Shaping a nanobody against muscle fatty acid-binding protein

The target is a muscle fatty acid-binding protein from Pancrustacea, a member of a family that carries lipids inside cells. The site is a stretch of helix and its neighboring loops.

Target sequence: MSSEILTGLLGKRYKLQSSEKFDEYMKALGVGMVTRKMGSTVSPVVELTEKDGLYTLKTTSPFKNTEIKFKLGEEFDEETVDGRKVKSVCTLDGNKLVQVQKGEKDTTIEREFSPTEMKAIMKVDDIVCTRVYKVQE

Starting nanobody: EVQLVESGGGLVQAGGSLRLFCAASGFSLSNYIMAWLRQAPGKRREWVALISKRGLAAYADSVKDRFTISRDNAKNTVSLQMNSLKPEDTAIYFCARVKGDDIDLWGQGTQVTVSS

The two are predicted to dock like this:
């Protein structure tokens, strides 16, 4: 069930503006130094679209581009930007996209979309990483 | 033969500039992330700059805004422009090839000495 608020936000592009504890988050997941430094240097753009119940979440940057496609509530296989192979489920809570990744370590990524920003809260172990993206026009 | 050869090192006064070059032979550097590292006397080798296949650069905090890494895939070279040099930048500078998150090929190094 999608909300009218989220439907109006599909296709908007959000560019990273601030980041807290991203290096710690990546270290906890075993991400190597080169990938961490490159990943920390870029300001990715995130876009969520939907067609016929299939969501596409694109992340674009000068370092790497990723794209995941999913139906809400249905588990799918995902290879993360750093090469981990996980099982993921995405659900919606209003304007918040909640992603659970199950692998060697489990993570959660909550993405709350609004007309002006998208706030991602990413958790692994006791680390809470916050990344705030601002809408591009 | 696969190798990396650095050049452009030397003696420079504090505040000055140098440009280092790294020539790759036996492979195309366009397929790799490339790095500059440095080692001061008695210290561990530390990373200085990284450049992705697509040209994205990342720098150590100590050199940010003073150093610029560049690649020229047509000439199969990587360079490091070093501005506003300080005595603590004195070190042997190494060009390196990255495979995965590891360095699998090192150059011989070129000495940079910054006098006060």

Numbering is sequential along each chain, not by an antibody scheme. The helix includes Met33, Val34, Thr35, Lys37, Met38 and Thr41, while Gly32, Val42, Pro62 and Phe63 lie in loops. All structures here, and all verdicts on binding, are computed rather than measured.

Each design modifies the best nanobody so far, called the reference, and is compared with it. Substitutions are always in the nanobody, and the residues they contact are the target's.

1. Suppose Ile33→Leu were present in CDR1. Would the nanobody become a poorer binder? Prediction: no, about as good as before. Either isomer rests against the target's Val34, so hydrophobic contact is preserved. The nanobody's framework Trp47 picks up target Met33, while its Asp101 stops packing on Val34. The starting sequence remains the reference.

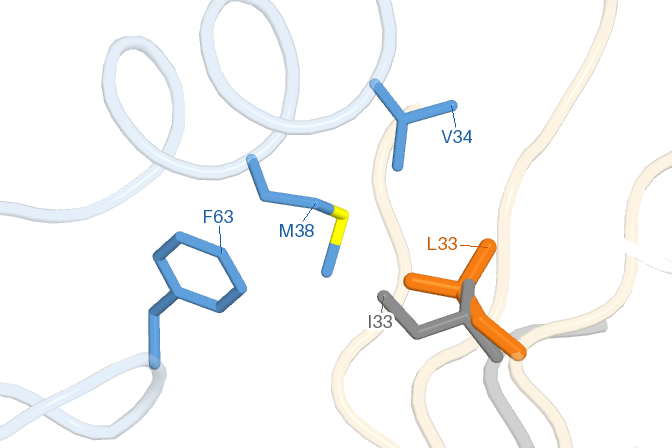
Ile33→Leu near Val34, Met38 and Phe63, with the old side chain gray, the new one orange and target residues blue. Only one of the repeated predictions is pictured each time, with dashes for its possible hydrogen bonds; the text follows the consensus of the predictions, so the two can differ.

2. What is the verdict on Arg54→Lys + Asp101→Glu: help, hindrance or neither? Prediction: a help. In CDR2, Arg54 only grazes the loop around Pro62, and lysine makes no steady contact. In CDR3, Asp101 packs against Gly32 and Val34 and hydrogen-bonds to Thr35 and the backbone of Val34 and Thr35. The longer glutamate keeps all this and adds a bond to Met33's backbone. Exposed amides at a helix's start suit a carboxylate, which may explain the gain, though neither substitution is tested alone. Both enter the reference.

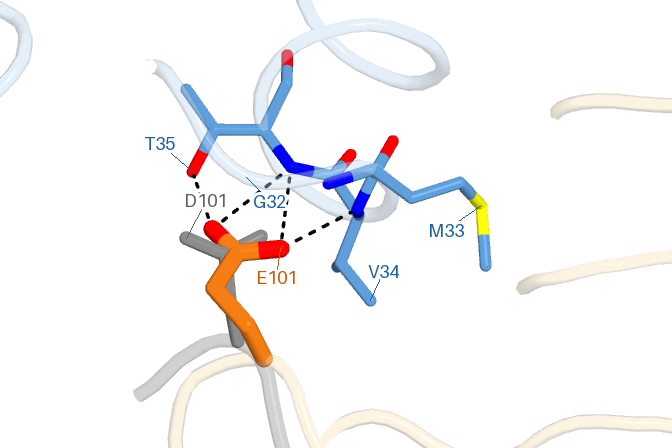
Asp101→Glu beside Gly32, Met33, Val34 and Thr35.

3. Is Ser52→Gly + Lys99→Val an improvement over the reference? Prediction: no, it's on par. Position 52 in CDR2 just brushes Met38 either way, and position 99 in CDR3 has no lasting contact. The nanobody's Leu56 and Ala58 lose Thr41 at no apparent cost. Neither substitution is kept.

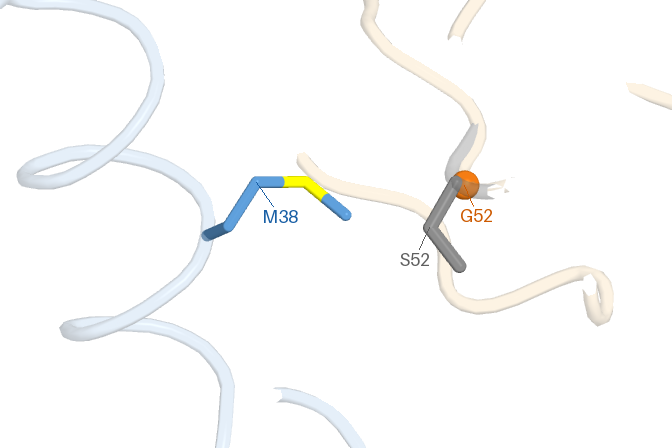
Ser52→Gly beside Met38.

4. Does Leu50→Gln + Ile51→Val, in CDR2, bind more tightly than the reference? Prediction: no, less tightly. Leu50 lies against Val34 and Lys37. Glutamine trades Lys37 for Met38 and hydrogen-bonds to Val34's backbone, while position 51 remains marginal. Placing a polar amide on this greasy surface may cost more than the bond repays, but the pair's effects cannot be separated.

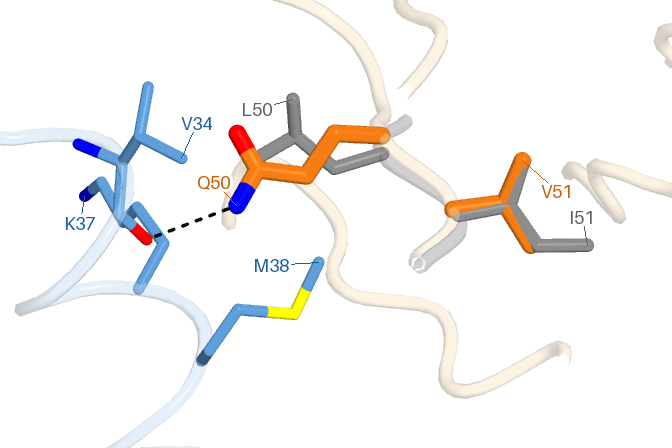
Leu50→Gln + Ile51→Val near Val34, Lys37 and Met38.

5. Does Leu56→Met + Glu101→Val compromise binding? Prediction: yes, severely. In the reference, CDR2's Leu56 nestles among Thr41, Val42, Pro62 and Phe63. The variant has no reliable modelled arrangement, so its contacts are unknown. Valine cannot make glutamate's side-chain hydrogen bonds, a plausible cause, though methionine may contribute.

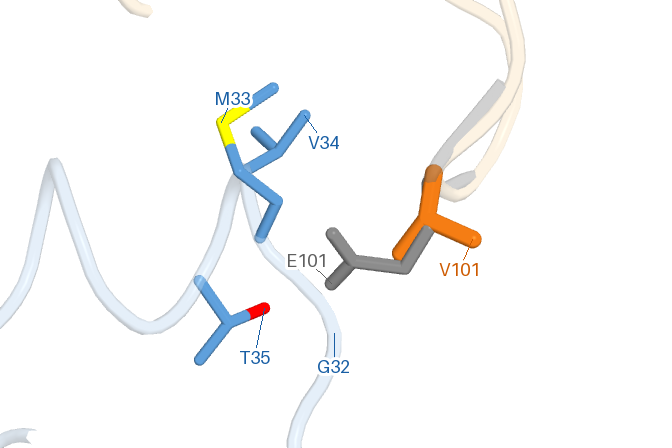
Glu101→Val laid onto the earlier design's pose, near Gly32, Met33, Val34 and Thr35.

6. With Lys53→Glu + Ala58→Pro in CDR2, would this be a poorer binder? Prediction: no, a better one. Position 53 makes no steady contact before or after. Ala58 touches Lys37 and Thr41, whereas proline touches Lys37 and Met38. The nanobody's Ile33 and Ser52 also settle onto Met38, while Leu56 loses Pro62. Closer packing around that methionine may be the benefit, though a charge effect is possible too. Both substitutions are carried forward.

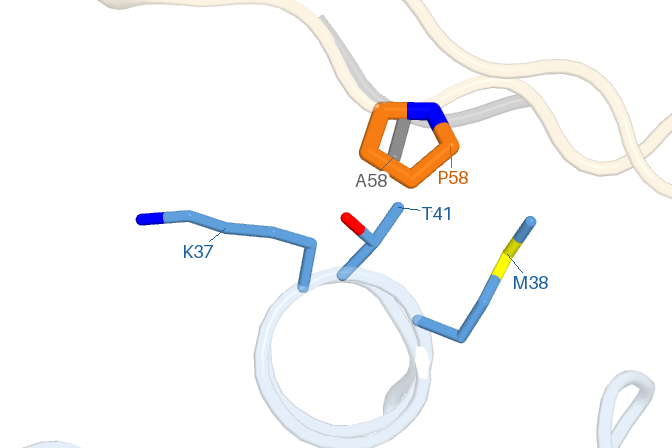
Ala58→Pro beside Lys37, Met38 and Thr41.

7. Is Ile51→Leu + Leu56→Asn a help, a hindrance or neither? Prediction: a large hindrance. Position 51 still only skims Met38. Leu56 packs against Met38, Thr41, Val42 and Phe63; asparagine hydrogen-bonds to Thr41 and Met38's backbone and reaches Pro62, but loses Phe63. The likely lesson is that these bonds cannot replace a hydrophobic side chain here.

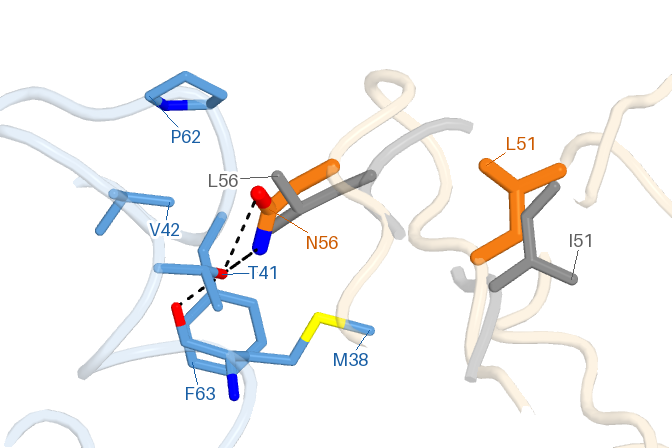
Ile51→Leu + Leu56→Asn near Met38, Thr41, Val42, Pro62 and Phe63.

8. Does Leu56→Ile + Glu101→Met improve on the reference? Prediction: no, it's a big step backward. Isoleucine holds Met38 and Thr41 and gains Pro62, but leaves Val42 and Phe63. Met101 loses all of glutamate's hydrogen bonds and merely grazes Val34, Thr35 and Asp82. Losing that polar anchor seems the more damaging change.

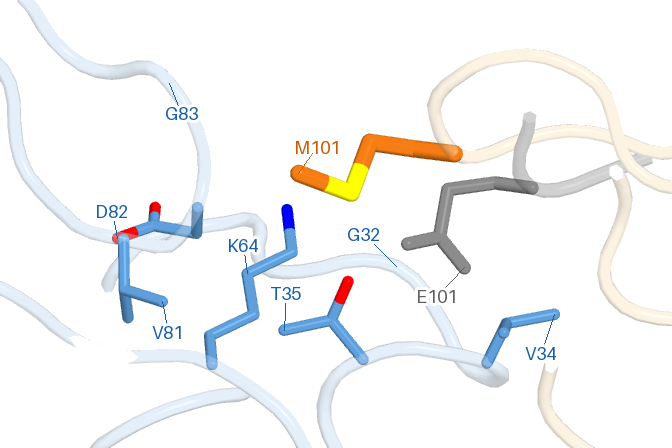
Glu101→Met with Gly32, Val34, Thr35 and Asp82 among the surrounding residues.

9. Does Leu56→Tyr + Pro58→Arg bind more tightly? Prediction: no, far less tightly. No dependable pose emerges to compare with the packing of leucine and proline. Tyrosine may crowd the hydrophobic patch, and arginine would bring positive charge near Lys37; either or both could be responsible.

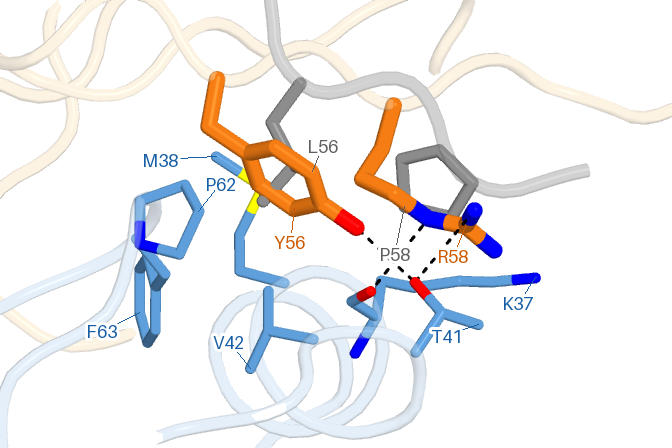
Leu56→Tyr + Pro58→Arg near Lys37, Met38, Thr41, Val42, Pro62 and Phe63.

10. Does Leu56→Trp compromise binding? Prediction: yes, it weakens it. Tryptophan hydrogen-bonds to Thr41 and packs against Thr41, Val42 and Pro62, but gives up leucine's contacts with Met38 and Phe63. Hydrophobicity alone seems insufficient: the broad ring probably fits this patch poorly.

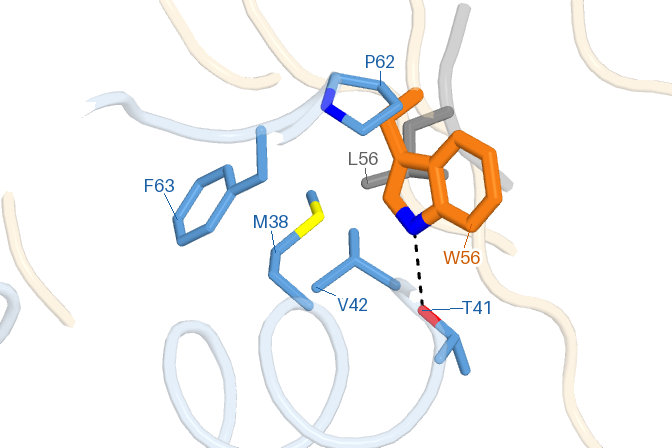
Leu56→Trp near Met38, Thr41, Val42, Pro62 and Phe63.

11. Suppose Ser52→Asn were present. Would binding suffer? Prediction: no, it stays about the same. Both small polar residues lean on Met38, and the amide adds no new partner. The reference keeps serine.

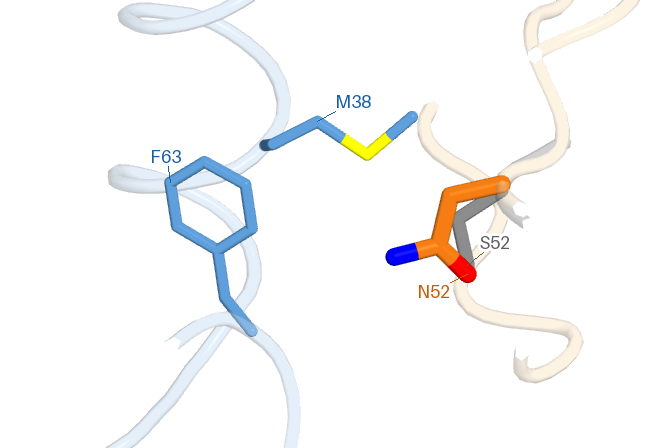
Ser52→Asn near Met38 and Phe63.

12. What is the verdict on Leu56→Arg? Prediction: a major hindrance. Arginine hydrogen-bonds to Thr41's backbone and touches Val42 and Pro62 but, like tryptophan, abandons Met38 and Phe63. A long, charged side chain appears badly matched to this largely nonpolar spot.

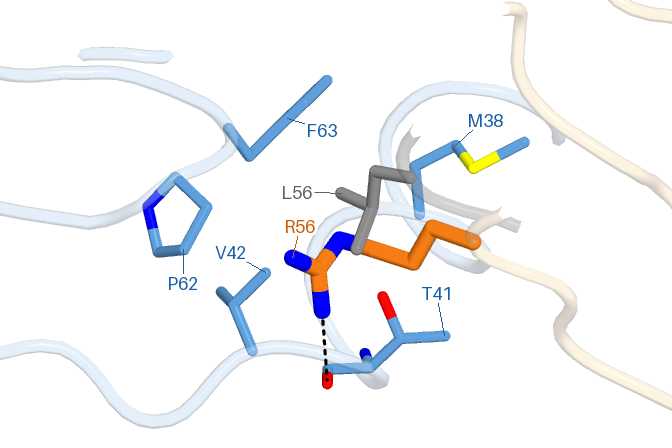
Leu56→Arg near Met38, Thr41, Val42, Pro62 and Phe63.

13. Is Ser52→Met + Glu101→Tyr an improvement? Prediction: no, a long step backward. The variant cannot be placed confidently on the target. Ser52's contact with Met38 and Glu101's bonds to the helix are both at stake. As in designs 5 and 8, a large loss accompanies removal of the carboxylate, though each time another substitution comes along.

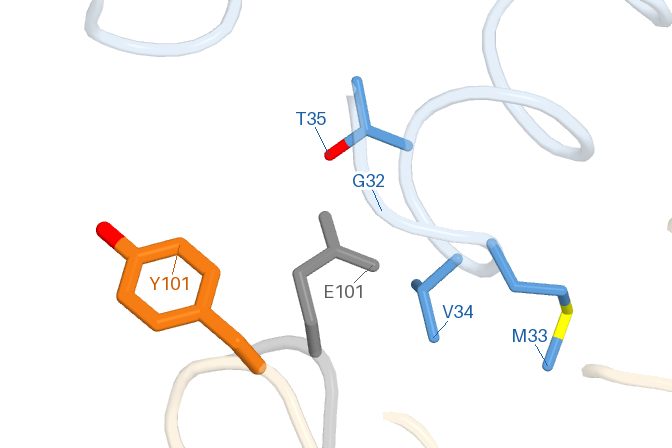
Glu101→Tyr laid onto the earlier design's pose, near Gly32, Met33, Val34 and Thr35.

14. Does Leu50→Phe bind more tightly than the reference? Prediction: no, about as tightly. Phenylalanine retains leucine's contacts with Val34 and Lys37 and exchanges Met38 for Met33. Swapping one hydrophobic contact for another seems an even trade, and leucine stays.

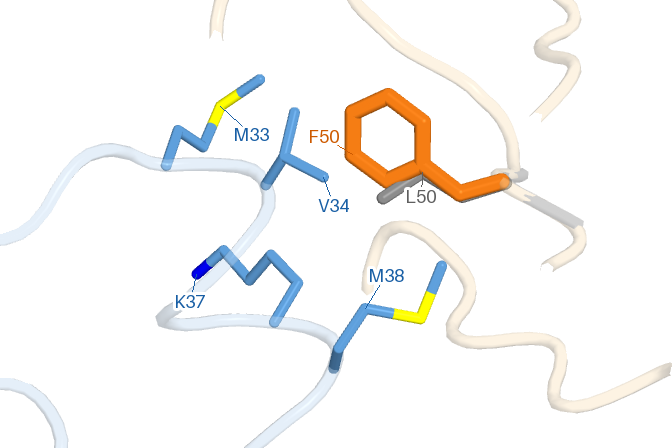
Leu50→Phe beside Met33, Val34, Lys37 and Met38.

15. Does Lys54→Val + Leu56→Ile compromise binding? Prediction: no, binding is intact. Position 54 hardly meets Pro62 in either form. Isoleucine keeps all of leucine's partners and adds Pro62. Its tolerance here points to Glu101→Met as the main problem in design 8. The reference is unchanged.

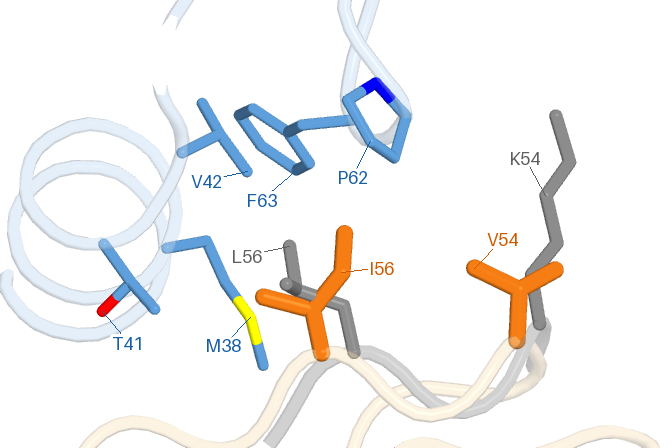
Lys54→Val + Leu56→Ile near Met38, Thr41, Val42, Pro62 and Phe63.

16. With Leu56→Val, would the nanobody become a poorer binder? Prediction: no, a better one. Valine keeps Met38, Thr41, Val42 and Phe63 and adds Pro62. Its compact shape may seat more snugly, but isoleucine reaches the same residues without a gain, so contacts alone don't explain it. Val56 joins the reference.

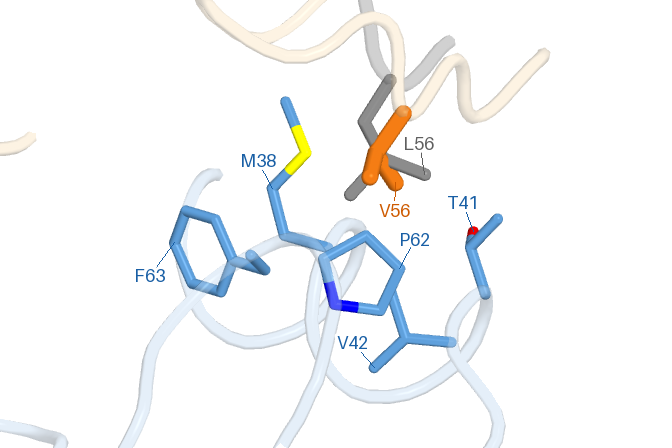
Leu56→Val among Met38, Thr41, Val42, Pro62 and Phe63.

17. Alongside Val56, is Ser52→Asn a help, a hindrance or neither? Prediction: neither, really. Asparagine keeps serine's Met38 contact and now hydrogen-bonds to Pro62's backbone. The nanobody's Lys54 gains Pro62, and its Leu50 trades Lys37 for Val34. The new bond may only repay the cost of shedding water, and serine stays.

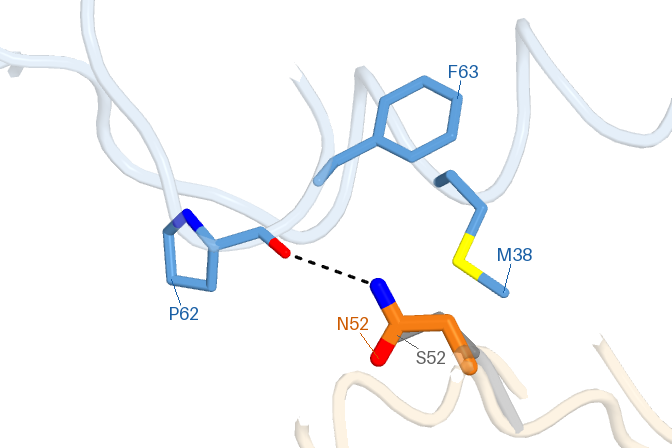
Ser52→Asn near Met38, Pro62 and Phe63.

18. Is Val98→Trp, in CDR3, an improvement over the reference? Prediction: no, it's a step backward. Valine packs against Val34, and tryptophan keeps that contact while adding Met33. The contacts don't account for the loss, though the ring's bulk might strain the loop near Glu101. Valine is retained.

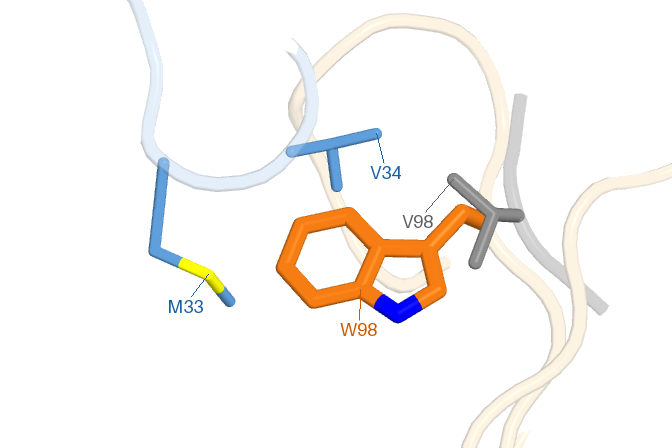
Val98→Trp beside Met33 and Val34.

The best overall is design 16, which carries Lys53→Glu + Arg54→Lys + Leu56→Val + Ala58→Pro + Asp101→Glu. It has a confidently modelled interface and is predicted to bind far better than the starting nanobody.

Final nanobody: EVQLVESGGGLVQAGGSLRLFCAASGFSLSNYIMAWLRQAPGKRREWVALISEKGVAPYADSVKDRFTISRDNAKNTVSLQMNSLKPEDTAIYFCARVKGEDIDLWGQGTQVTVSS

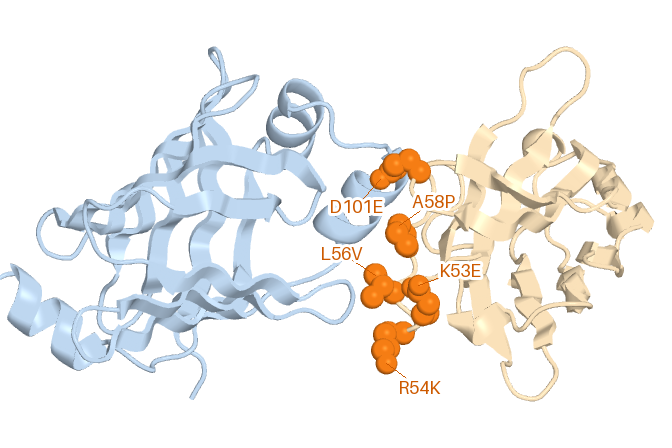
The whole final complex, with the target pale blue, the nanobody pale orange and side chains that differ from the start as orange spheres.

What does this target want? The predictions favor a carboxylate at nanobody position 101, with glutamate bonding to the helix start at target Met33, Val34 and Thr35. They also favor a compact aliphatic side chain at 56, valine above all, fitted among Met38, Thr41, Val42, Pro62 and Phe63. Between these anchors, the nanobody's Ile33, Trp47, Leu50, Pro58 and Val98 cover the helix with largely hydrophobic contacts. Position 33 also accepts leucine, 50 accepts phenylalanine, and 52 tolerates glycine, serine or asparagine.

The predictions argue against losing the acid at 101, placing polar, charged or aromatic residues at 56, putting tryptophan at 98 and, less certainly, making 50 polar. On the hydrophobic patches, they favor a close fit over added bulk or an extra hydrogen bond.